# Fitting an antibody to a cysteine rich repeat protein

The binder covers a patch of helices and loops on a cysteine rich repeat protein from Paracoccaceae, a surface that mixes hydrophobic side chains, exposed backbone and several arginines. It is an antibody Fv, made of heavy chain (HC) and light chain (LC) variable domains.

Target: MRRIFGLQGLALAAMLVAQATYARADMMTACSSEVARYCANVSEGRGRVSACLASYMGQLGAACRPEVQAVGKSRLTPSYVRKVFNPAFRLALPQVCTGPAAQYCPGMTPGEGRVFACLYAYSDRVGKTCSDAAQVALKQVQ

Starting design: VH: QVQLVQSGGGVVQPGRSLKLSCLASGYIFELFDHNWVKQRPGRGLEWIGRIRFLSDSTHYNQDFKDRFTISRDKSKNTLYLQMNSLRPEDTAVYYCARLVDDELLDWGQGTLVTVSS VL: DIQMTQSPSTLSASVGDRVTITCKASENIDDYLSWYQQKPGKAPKLLIYGADILHTGVPSRFSGSGSGTDFTLTISSLQPDDFATYYCGQDDDYTFTFGQGTKVEVK

Predicted starting complex, target first:
Amino acid sequence: MRRIFGLQGLALAAMLVAQATYARADMMTACSSEVARYCANVSEGRGRVSACLASYMGQLGAACRPEVQAVGKSRLTPSYVRKVFNPAFRLALPQVCTGPAAQYCPGMTPGEGRVFACLYAYSDRVGKTCSDAAQVALKQVQ
Amino acid sequence: QVQLVQSGGGVVQPGRSLKLSCLASGYIFELFDHNWVKQRPGRGLEWIGRIRFLSDSTHYNQDFKDRFTISRDKSKNTLYLQMNSLRPEDTAVYYCARLVDDELLDWGQGTLVTVSS
Amino acid sequence: DIQMTQSPSTLSASVGDRVTITCKASENIDDYLSWYQQKPGKAPKLLIYGADILHTGVPSRFSGSGSGTDFTLTISSLQPDDFATYYCGQDDDYTFTFGQGTKVEVK
């Protein structure tokens, strides 16, 4: 079940869900400097760029942050990943992900939820063992 | 308005080279992956390869990686396909397409290449 | 690489028919499956993304379903404008894969 805003946010969320492809393009425009700075090596597709931006949520500019939050609530982002868009989210890092996190997510503290957003953004590179373990861990807290 | 306008096709002899162009407008060109797609007459769509946003790293269908090269000029908003050692089976319409997330959302009009002696 | 298998390759139908086209992925792709329509001499157009979401401007007689490996495109009541070739497509990290296509032609 998709998470929705309150009554005013429900209308916005429904509109963004109905136009998810255009919302993704709008996010890239609004976040052009952040994408170049933080996410230049992330592969397009499956919400990876939005997850990468979400792992830097506290560092996004005022034009960018709302667009990342909106895409994070769309169907383009897997439901099990959406909780990483909350900066307060915490989850213990699977041991098999310690190496990949050090390699692809430097400067992020294990246990912070944003590590999972970063690992997802690099899911094509972190290896199946870590990617699967991270997915299982995220699904178990729902 | 997003547009992809293609040029550079034509008739060429086997063994020659040809460079196709795809001019983009209506969006920030360097922020999206771009793809080339081949379609032989009466046949299905065949993905050739892509160039990734910002990094310009490239990925290819193994059938094309030895002879075809994808590049772009960000200052001209133009995507290129360099085709070398052309063969009769390369006779096809070639499309450029912009990838947005997982979808080939915007397509060029197609460029016909004919390889014949 | 993930392989996409469409069936049937050709389908003869009349205006008003319910048309069903299937696409099978060689491994789980969740719902990351798109459908494209192509008419002769024209570029393909996106119809459906995310397996079941209609792209802007696509008539409601088109619908998509499925997840995992098995996906279906349905046209509930075929119109003259719907005689075309349909492709499923999937982006798998580094490569994009099309199904081989389904030509829907006049019976």

Numbering is sequential along each chain. Binder residues carry HC or LC, and unprefixed residues belong to the target. All structures and outcomes here are model predictions, untested by experiment.

## Step 1

Problem: How do HC L31D, HC L54V and LC D93F alter the way the binder recognises the target?

Solution: Predicted recognition worsens sharply. Originally, HC L31 rests against M28 and S32, HC L54 meets V35, A36 and A40, and LC D93 forms a salt bridge with R48. The variant cannot be placed reliably. Lost hydrophobic packing and a lost charge pair are both plausible causes.

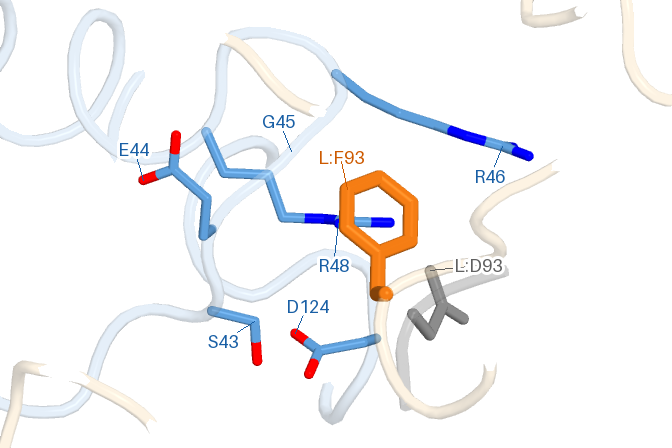
LC D93F is overlaid on the earlier pose near E44, R46 and R48, with the old side chain gray, the new one orange and target residues blue. Here and below, any dashes link polar atoms that lie close in one sampled model; a bond that most other predictions lack is treated as absent in the text.

## Step 2

Problem: Is binding enhanced by HC L31F, HC R52Q and LC Y49K?

Solution: No, predicted binding is greatly diminished. The mutations enlarge the side chain beside M28, replace the arginine that hydrogen-bonds to S43, and charge a framework position grazing T21. No dependable pose shows which matters most.

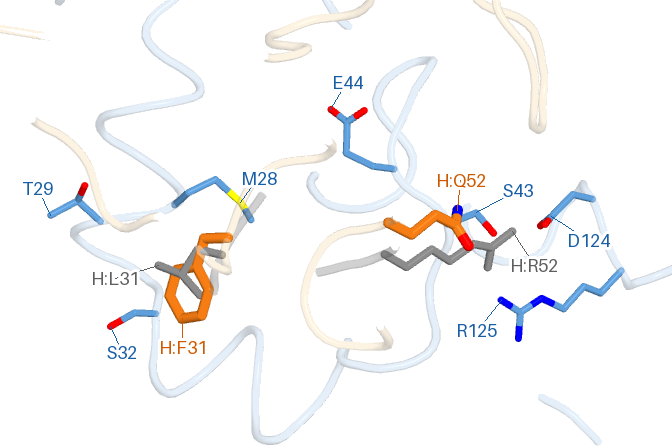
HC L31F and HC R52Q are shown with M28, S32 and S43.

## Step 3

Problem: Is binding worse or better with HC L54F, HC S55N and LC D52A?

Solution: Far worse, by prediction. Both HC mutations add bulk to CDR-H2 near A40, while alanine cannot keep the salt bridge between LC D52 and R75. Crowding or lost charge pairing could be responsible, but the variant's placement is uncertain.

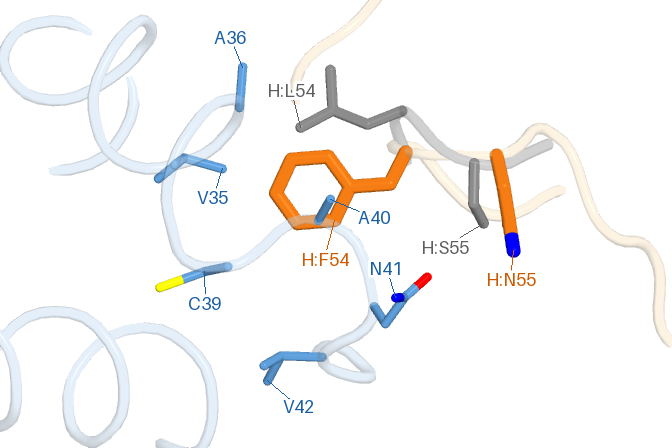
HC L54F and HC S55N appear with V35, A40 and N41.

## Step 4

Problem: How does LC Y32I change affinity for the target?

Solution: It probably leaves it unchanged, the model predicts. Isoleucine in CDR-L1 lies against R46 as tyrosine does, suggesting that the ring is dispensable. New contacts from HC V100 to A25 and LC D93 to R46 bring no clear gain, so the starting design remains the best so far.

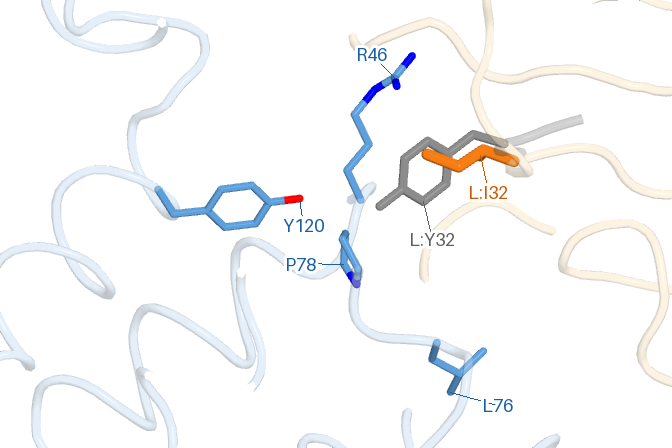
LC Y32I is shown with R46, L76, P78 and Y120.

## Step 5

Problem: Is the HC R52F variant a stronger binder?

Solution: No, it is predicted to be much weaker. Phenylalanine lacks the polar groups with which this CDR-H2 arginine hydrogen-bonds to S43. No trustworthy pose emerges, but this lone mutation suggests that a hydrophobic ring suits the position poorly.

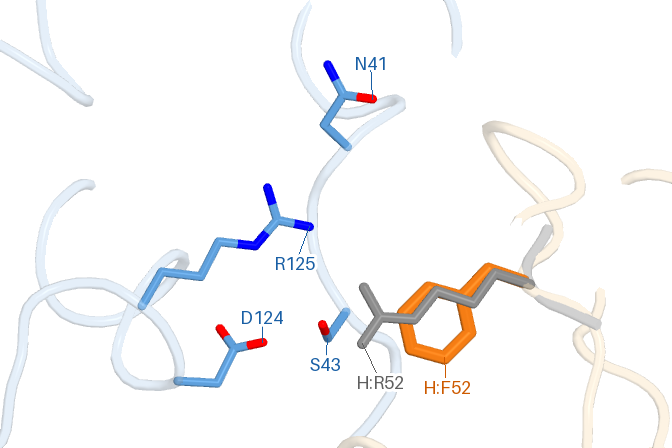
HC R52F is overlaid on the earlier pose near N41, S43, D124 and R125.

## Step 6

Problem: Do HC D101G, LC Y49R, LC Q90L and LC D93E make this a weaker binder?

Solution: Yes, far weaker in the model. HC D101 in CDR-H3 hydrogen-bonds to the backbone of R46 and G47, and glycine has no side chain to do so. The LC mutations alter positions near T21, R46 and R48. Without a reliable pose, the cause stays open.

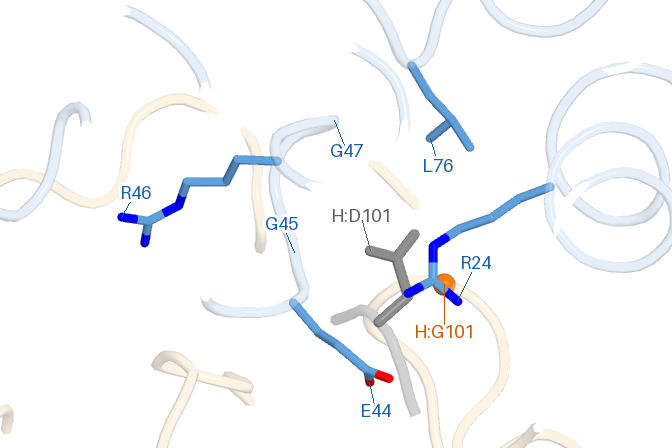
HC D101G appears with E44, G45, R46 and G47.

## Step 7

Problem: How does HC D101E alter recognition of the target?

Solution: Predicted recognition improves. Glutamate keeps the backbone hydrogen bonds involving E44, R46 and G47, and adds packing and a salt bridge with R24. Its extra methylene probably makes R24 easier to reach, although the like charge of E44 remains close. Elsewhere, HC D33 and HC R52 lose some packing. This becomes the best design so far.

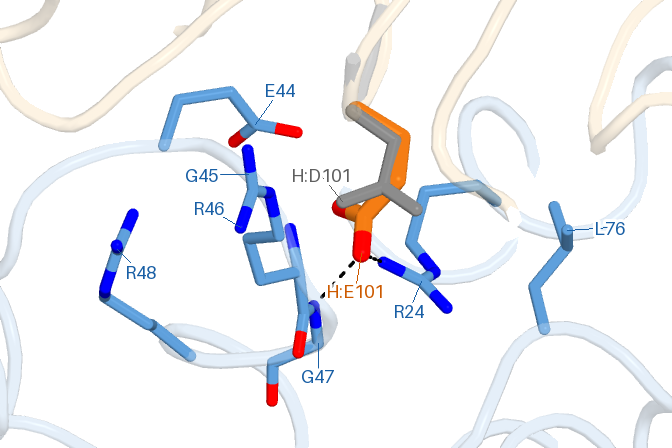
HC D101E is shown with R24, E44, R46 and G47.

## Step 8

Problem: Is binding enhanced by LC I53N?

Solution: No, modelled binding is diminished. Isoleucine in CDR-L2 leans on R75, whereas asparagine only brushes it. In this setting, the packing seems to be lost with nothing in return, and the isoleucine stays.

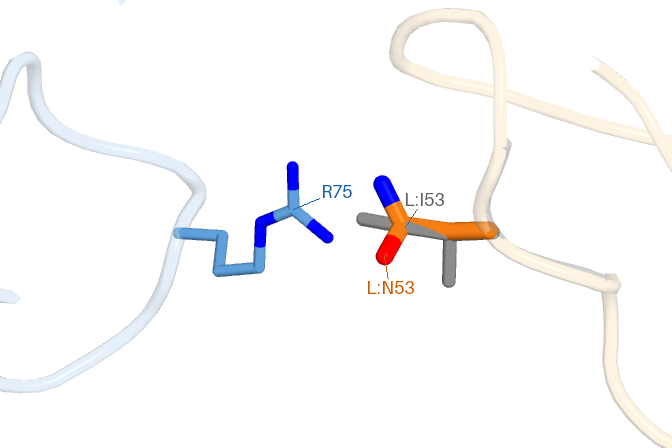
LC I53N appears beside R75, with the old binder overlaid on the new pose.

## Step 9

Problem: Is binding worse or better with HC F53Y, HC L99R, LC D91E and LC T95K?

Solution: Better, by prediction. HC Y53 keeps a ring against V42 and E44, trades V49 for M28, and adds hydrogen bonds to the backbone of C39 and V42. HC R99 retains leucine's packing against E44 and also bonds to its backbone, despite the nearby positive charge of R48. LC E91 preserves a backbone hydrogen bond with R46, and LC K95, like the threonine, makes no lasting contact.

Elsewhere, HC R52 gains bonds to the backbone of A40 and V42 and LC D92 pairs with R46, while LC links to R48 and D124 disappear. The added backbone bonds plausibly explain the gain, though no mutation is isolated. All four are carried forward.

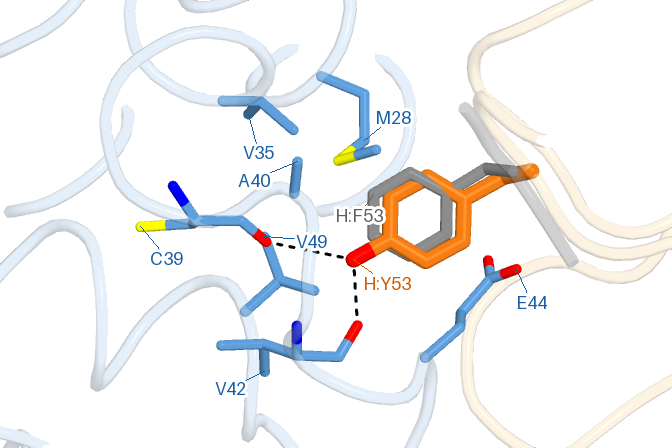
HC F53Y is shown with M28, C39, V42 and E44.

## Step 10

Problem: How do HC D102T, HC E103F and LC I53N change affinity?

Solution: They probably raise it, according to the model. HC T102 keeps aspartate's contact with G45 but lets go of R46. HC F103 replaces a glutamate that has no steady partner and settles against T21 and L76, whose nonpolar groups suit a ring. HC L105 gains contact with T21, LC Y49 meets L76, and HC D106 hydrogen-bonds to Y22.

LC N53, unfavourable alone in step 8, now both packs against R75 and hydrogen-bonds to it, so its effect may depend on its surroundings. The three mutations share the credit and enter the best design so far.

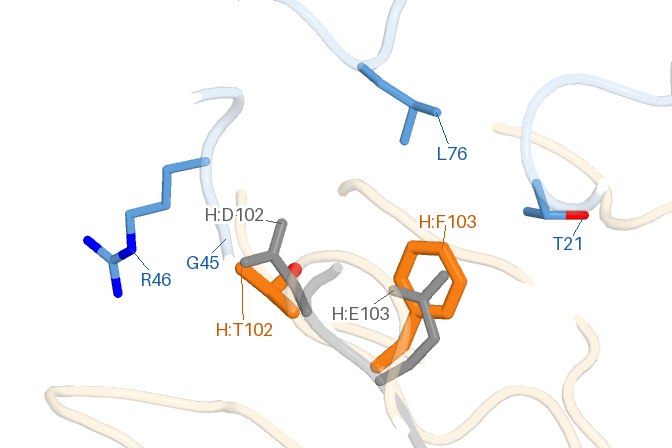
HC D102T and HC E103F appear with T21, G45, R46 and L76.

## Step 11

Problem: Is the HC R99F variant a stronger binder?

Solution: No, it is computed to be far weaker. Phenylalanine still lies against E44 but cannot donate arginine's hydrogen bond to the backbone. New contacts elsewhere, with S43, E44 and L76, do not compensate. The bond, and perhaps the positive charge beside E44, appears to matter more than bulk.

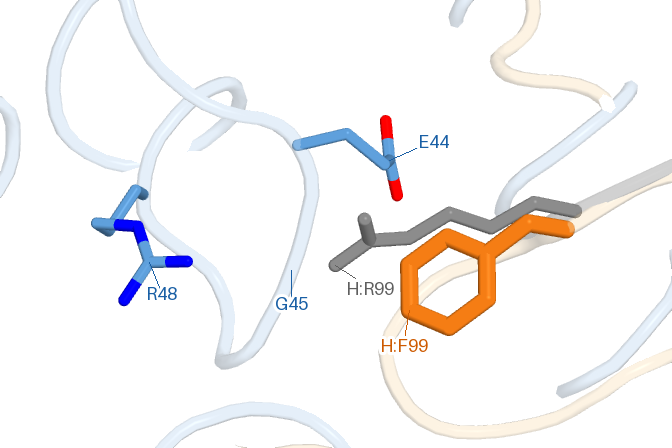
HC R99F is shown with E44, G45 and R48.

## Step 12

Problem: Might HC Y53I, HC E101D, HC F103E and LC E91D make this a weaker binder?

Solution: Yes, predicted binding is much weaker. The pose shifts, and HC I53 holds none of tyrosine's contacts. HC E103 exchanges packing against T21 and L76 for a salt bridge with R24. HC D101 still reaches R24 in this pose and LC D91 keeps its backbone bond, so suspicion falls mainly on the two lost rings.

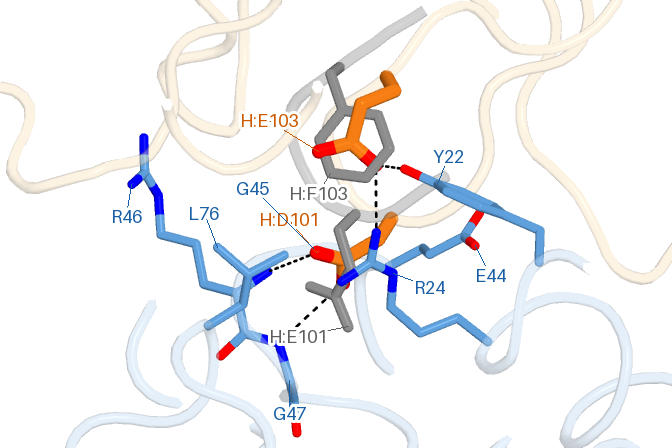
HC E101D and HC F103E appear with R24, R46 and L76.

## Step 13

Problem: How does HC Y53N alter the way the binder recognises the target?

Solution: Modelled recognition worsens greatly. Asparagine only skims V42, S43 and E44, losing tyrosine's packing and backbone bonds. The binder shifts, and CDR-H1 loses contacts with A25, T29 and S32. Polarity alone seems insufficient: the ring probably fills the space and positions the hydroxyl.

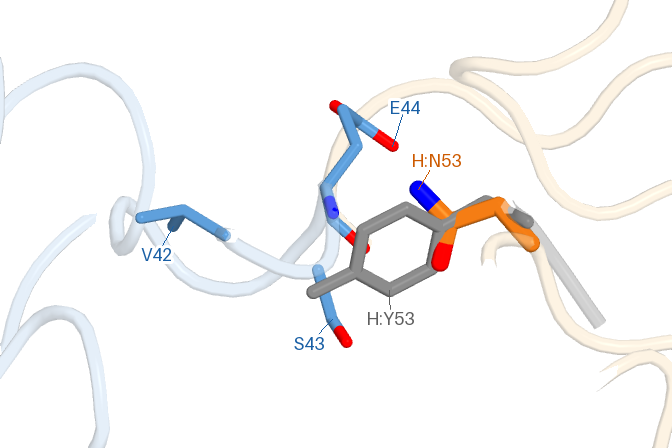
HC Y53N is shown with V42, S43 and E44, the old binder overlaid on the new pose.

## Step 14

Problem: Is binding enhanced by HC R99H, HC E101H, HC T102S and HC D106F?

Solution: No, it is predicted to be severely diminished. The replaced CDR-H3 residues engage Y22, R24 and the loop from E44 to G47. Disrupting this largely polar network is a likely cause, though the variant has no reliable pose to confirm it.

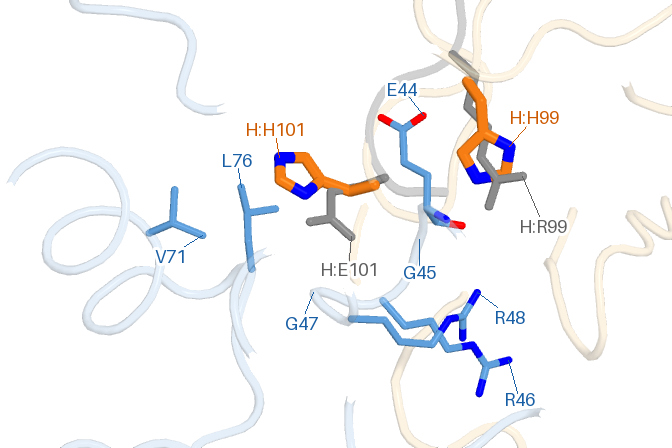
HC E101H and HC R99H appear with E44, G45, R46 and G47.

## Step 15

Problem: Is binding worse or better with HC Y53M, HC R99K and HC E101D?

Solution: Far worse in the model. HC M53 finds no steady contact in place of tyrosine's. HC K99 still bonds to the E44 backbone but loses its packing, and HC D101 holds the loop but loses R24. HC F103 also leaves L76, and HC D106 leaves Y22. Conserving charge seems not to be enough when shapes change.

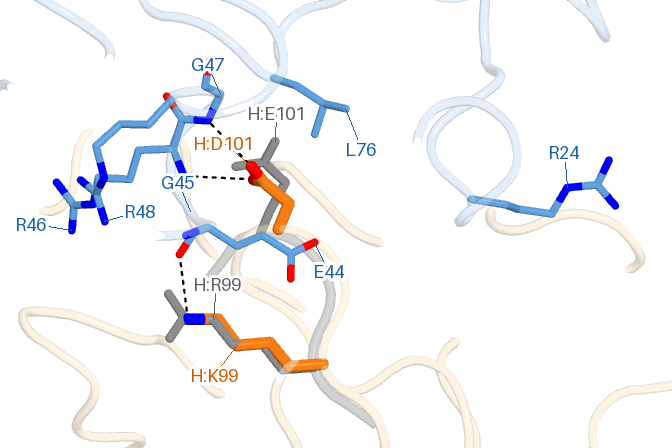
HC E101D and HC R99K are shown with R24, E44, R46 and G47.

## Step 16

Problem: How do HC L54W, HC E101Y and HC L105G change affinity?

Solution: They are expected to lower it greatly. The binder adopts a different pose. HC W54 grazes Q59, whereas leucine meets V35 and A40. HC Y101 leaves R24 and the loop for a patch around P106 and M108, and HC G105 loses the packing against T21 and Y22. Removing several anchors together probably dislodges the binder.

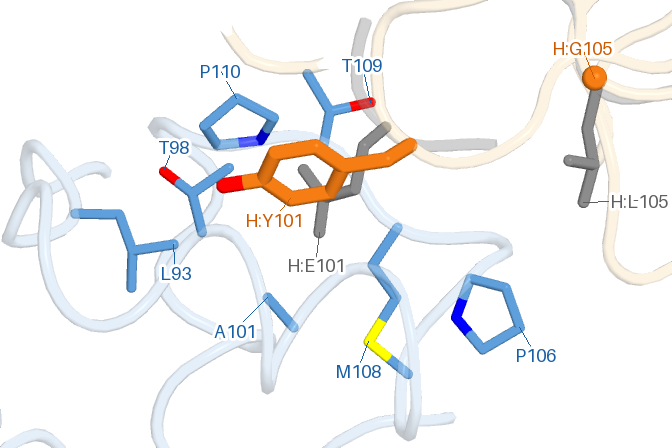
HC E101Y and HC L105G appear with target A101, P106, M108 and P110, the old binder overlaid on the new pose.

## What the target wants

The best design overall comes from step 10 and is predicted to bind far better than the start. It carries HC F53Y, HC L99R, HC D101E, HC D102T, HC E103F, LC I53N, LC D91E and LC T95K.

Final design: VH: QVQLVQSGGGVVQPGRSLKLSCLASGYIFELFDHNWVKQRPGRGLEWIGRIRYLSDSTHYNQDFKDRFTISRDKSKNTLYLQMNSLRPEDTAVYYCARRVETFLLDWGQGTLVTVSS VL: DIQMTQSPSTLSASVGDRVTITCKASENIDDYLSWYQQKPGKAPKLLIYGADNLHTGVPSRFSGSGSGTDFTLTISSLQPDDFATYYCGQEDDYKFTFGQGTKVEVK

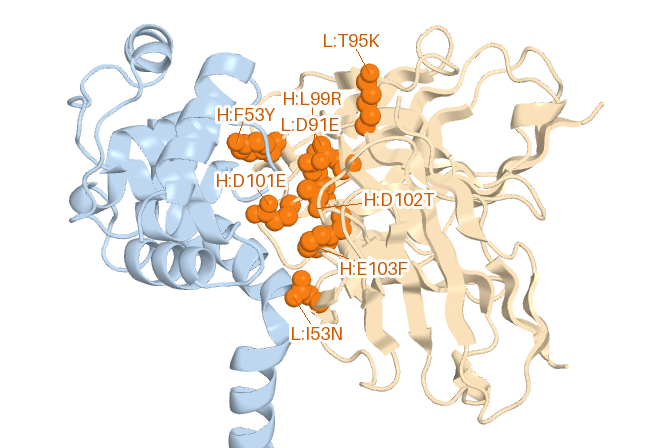
The final complex shows the target in pale blue and the binder in pale orange, with side chains that differ from the start as orange spheres.

The predictions favour a binder that hydrogen-bonds to the exposed backbone from C39 to G47. The clearest preferences, each supported by a single mutation, are tyrosine at HC 53 for packing and backbone bonds, arginine at HC 99 against E44, and glutamate at HC 101 to link the loop with R24. Arginine also looks worth keeping at HC 52.

Around this polar centre, the favoured design places hydrophobic side chains: HC L31 and HC F32 against M28, HC L54 against V35, and HC F103 and HC L105 around T21. LC N53 and LC D92 engage R75 and R46. The evidence here is less direct, resting mostly on contacts and combined mutations, and LC N53 is favoured only alongside other changes. LC 32 accepts either tyrosine or isoleucine.

The predictions argue against phenylalanine at HC 52 or HC 99 and against giving up the ring at HC 53. Combinations that resize HC L54 or replace HC E101 also fare poorly, even when every charge is conserved.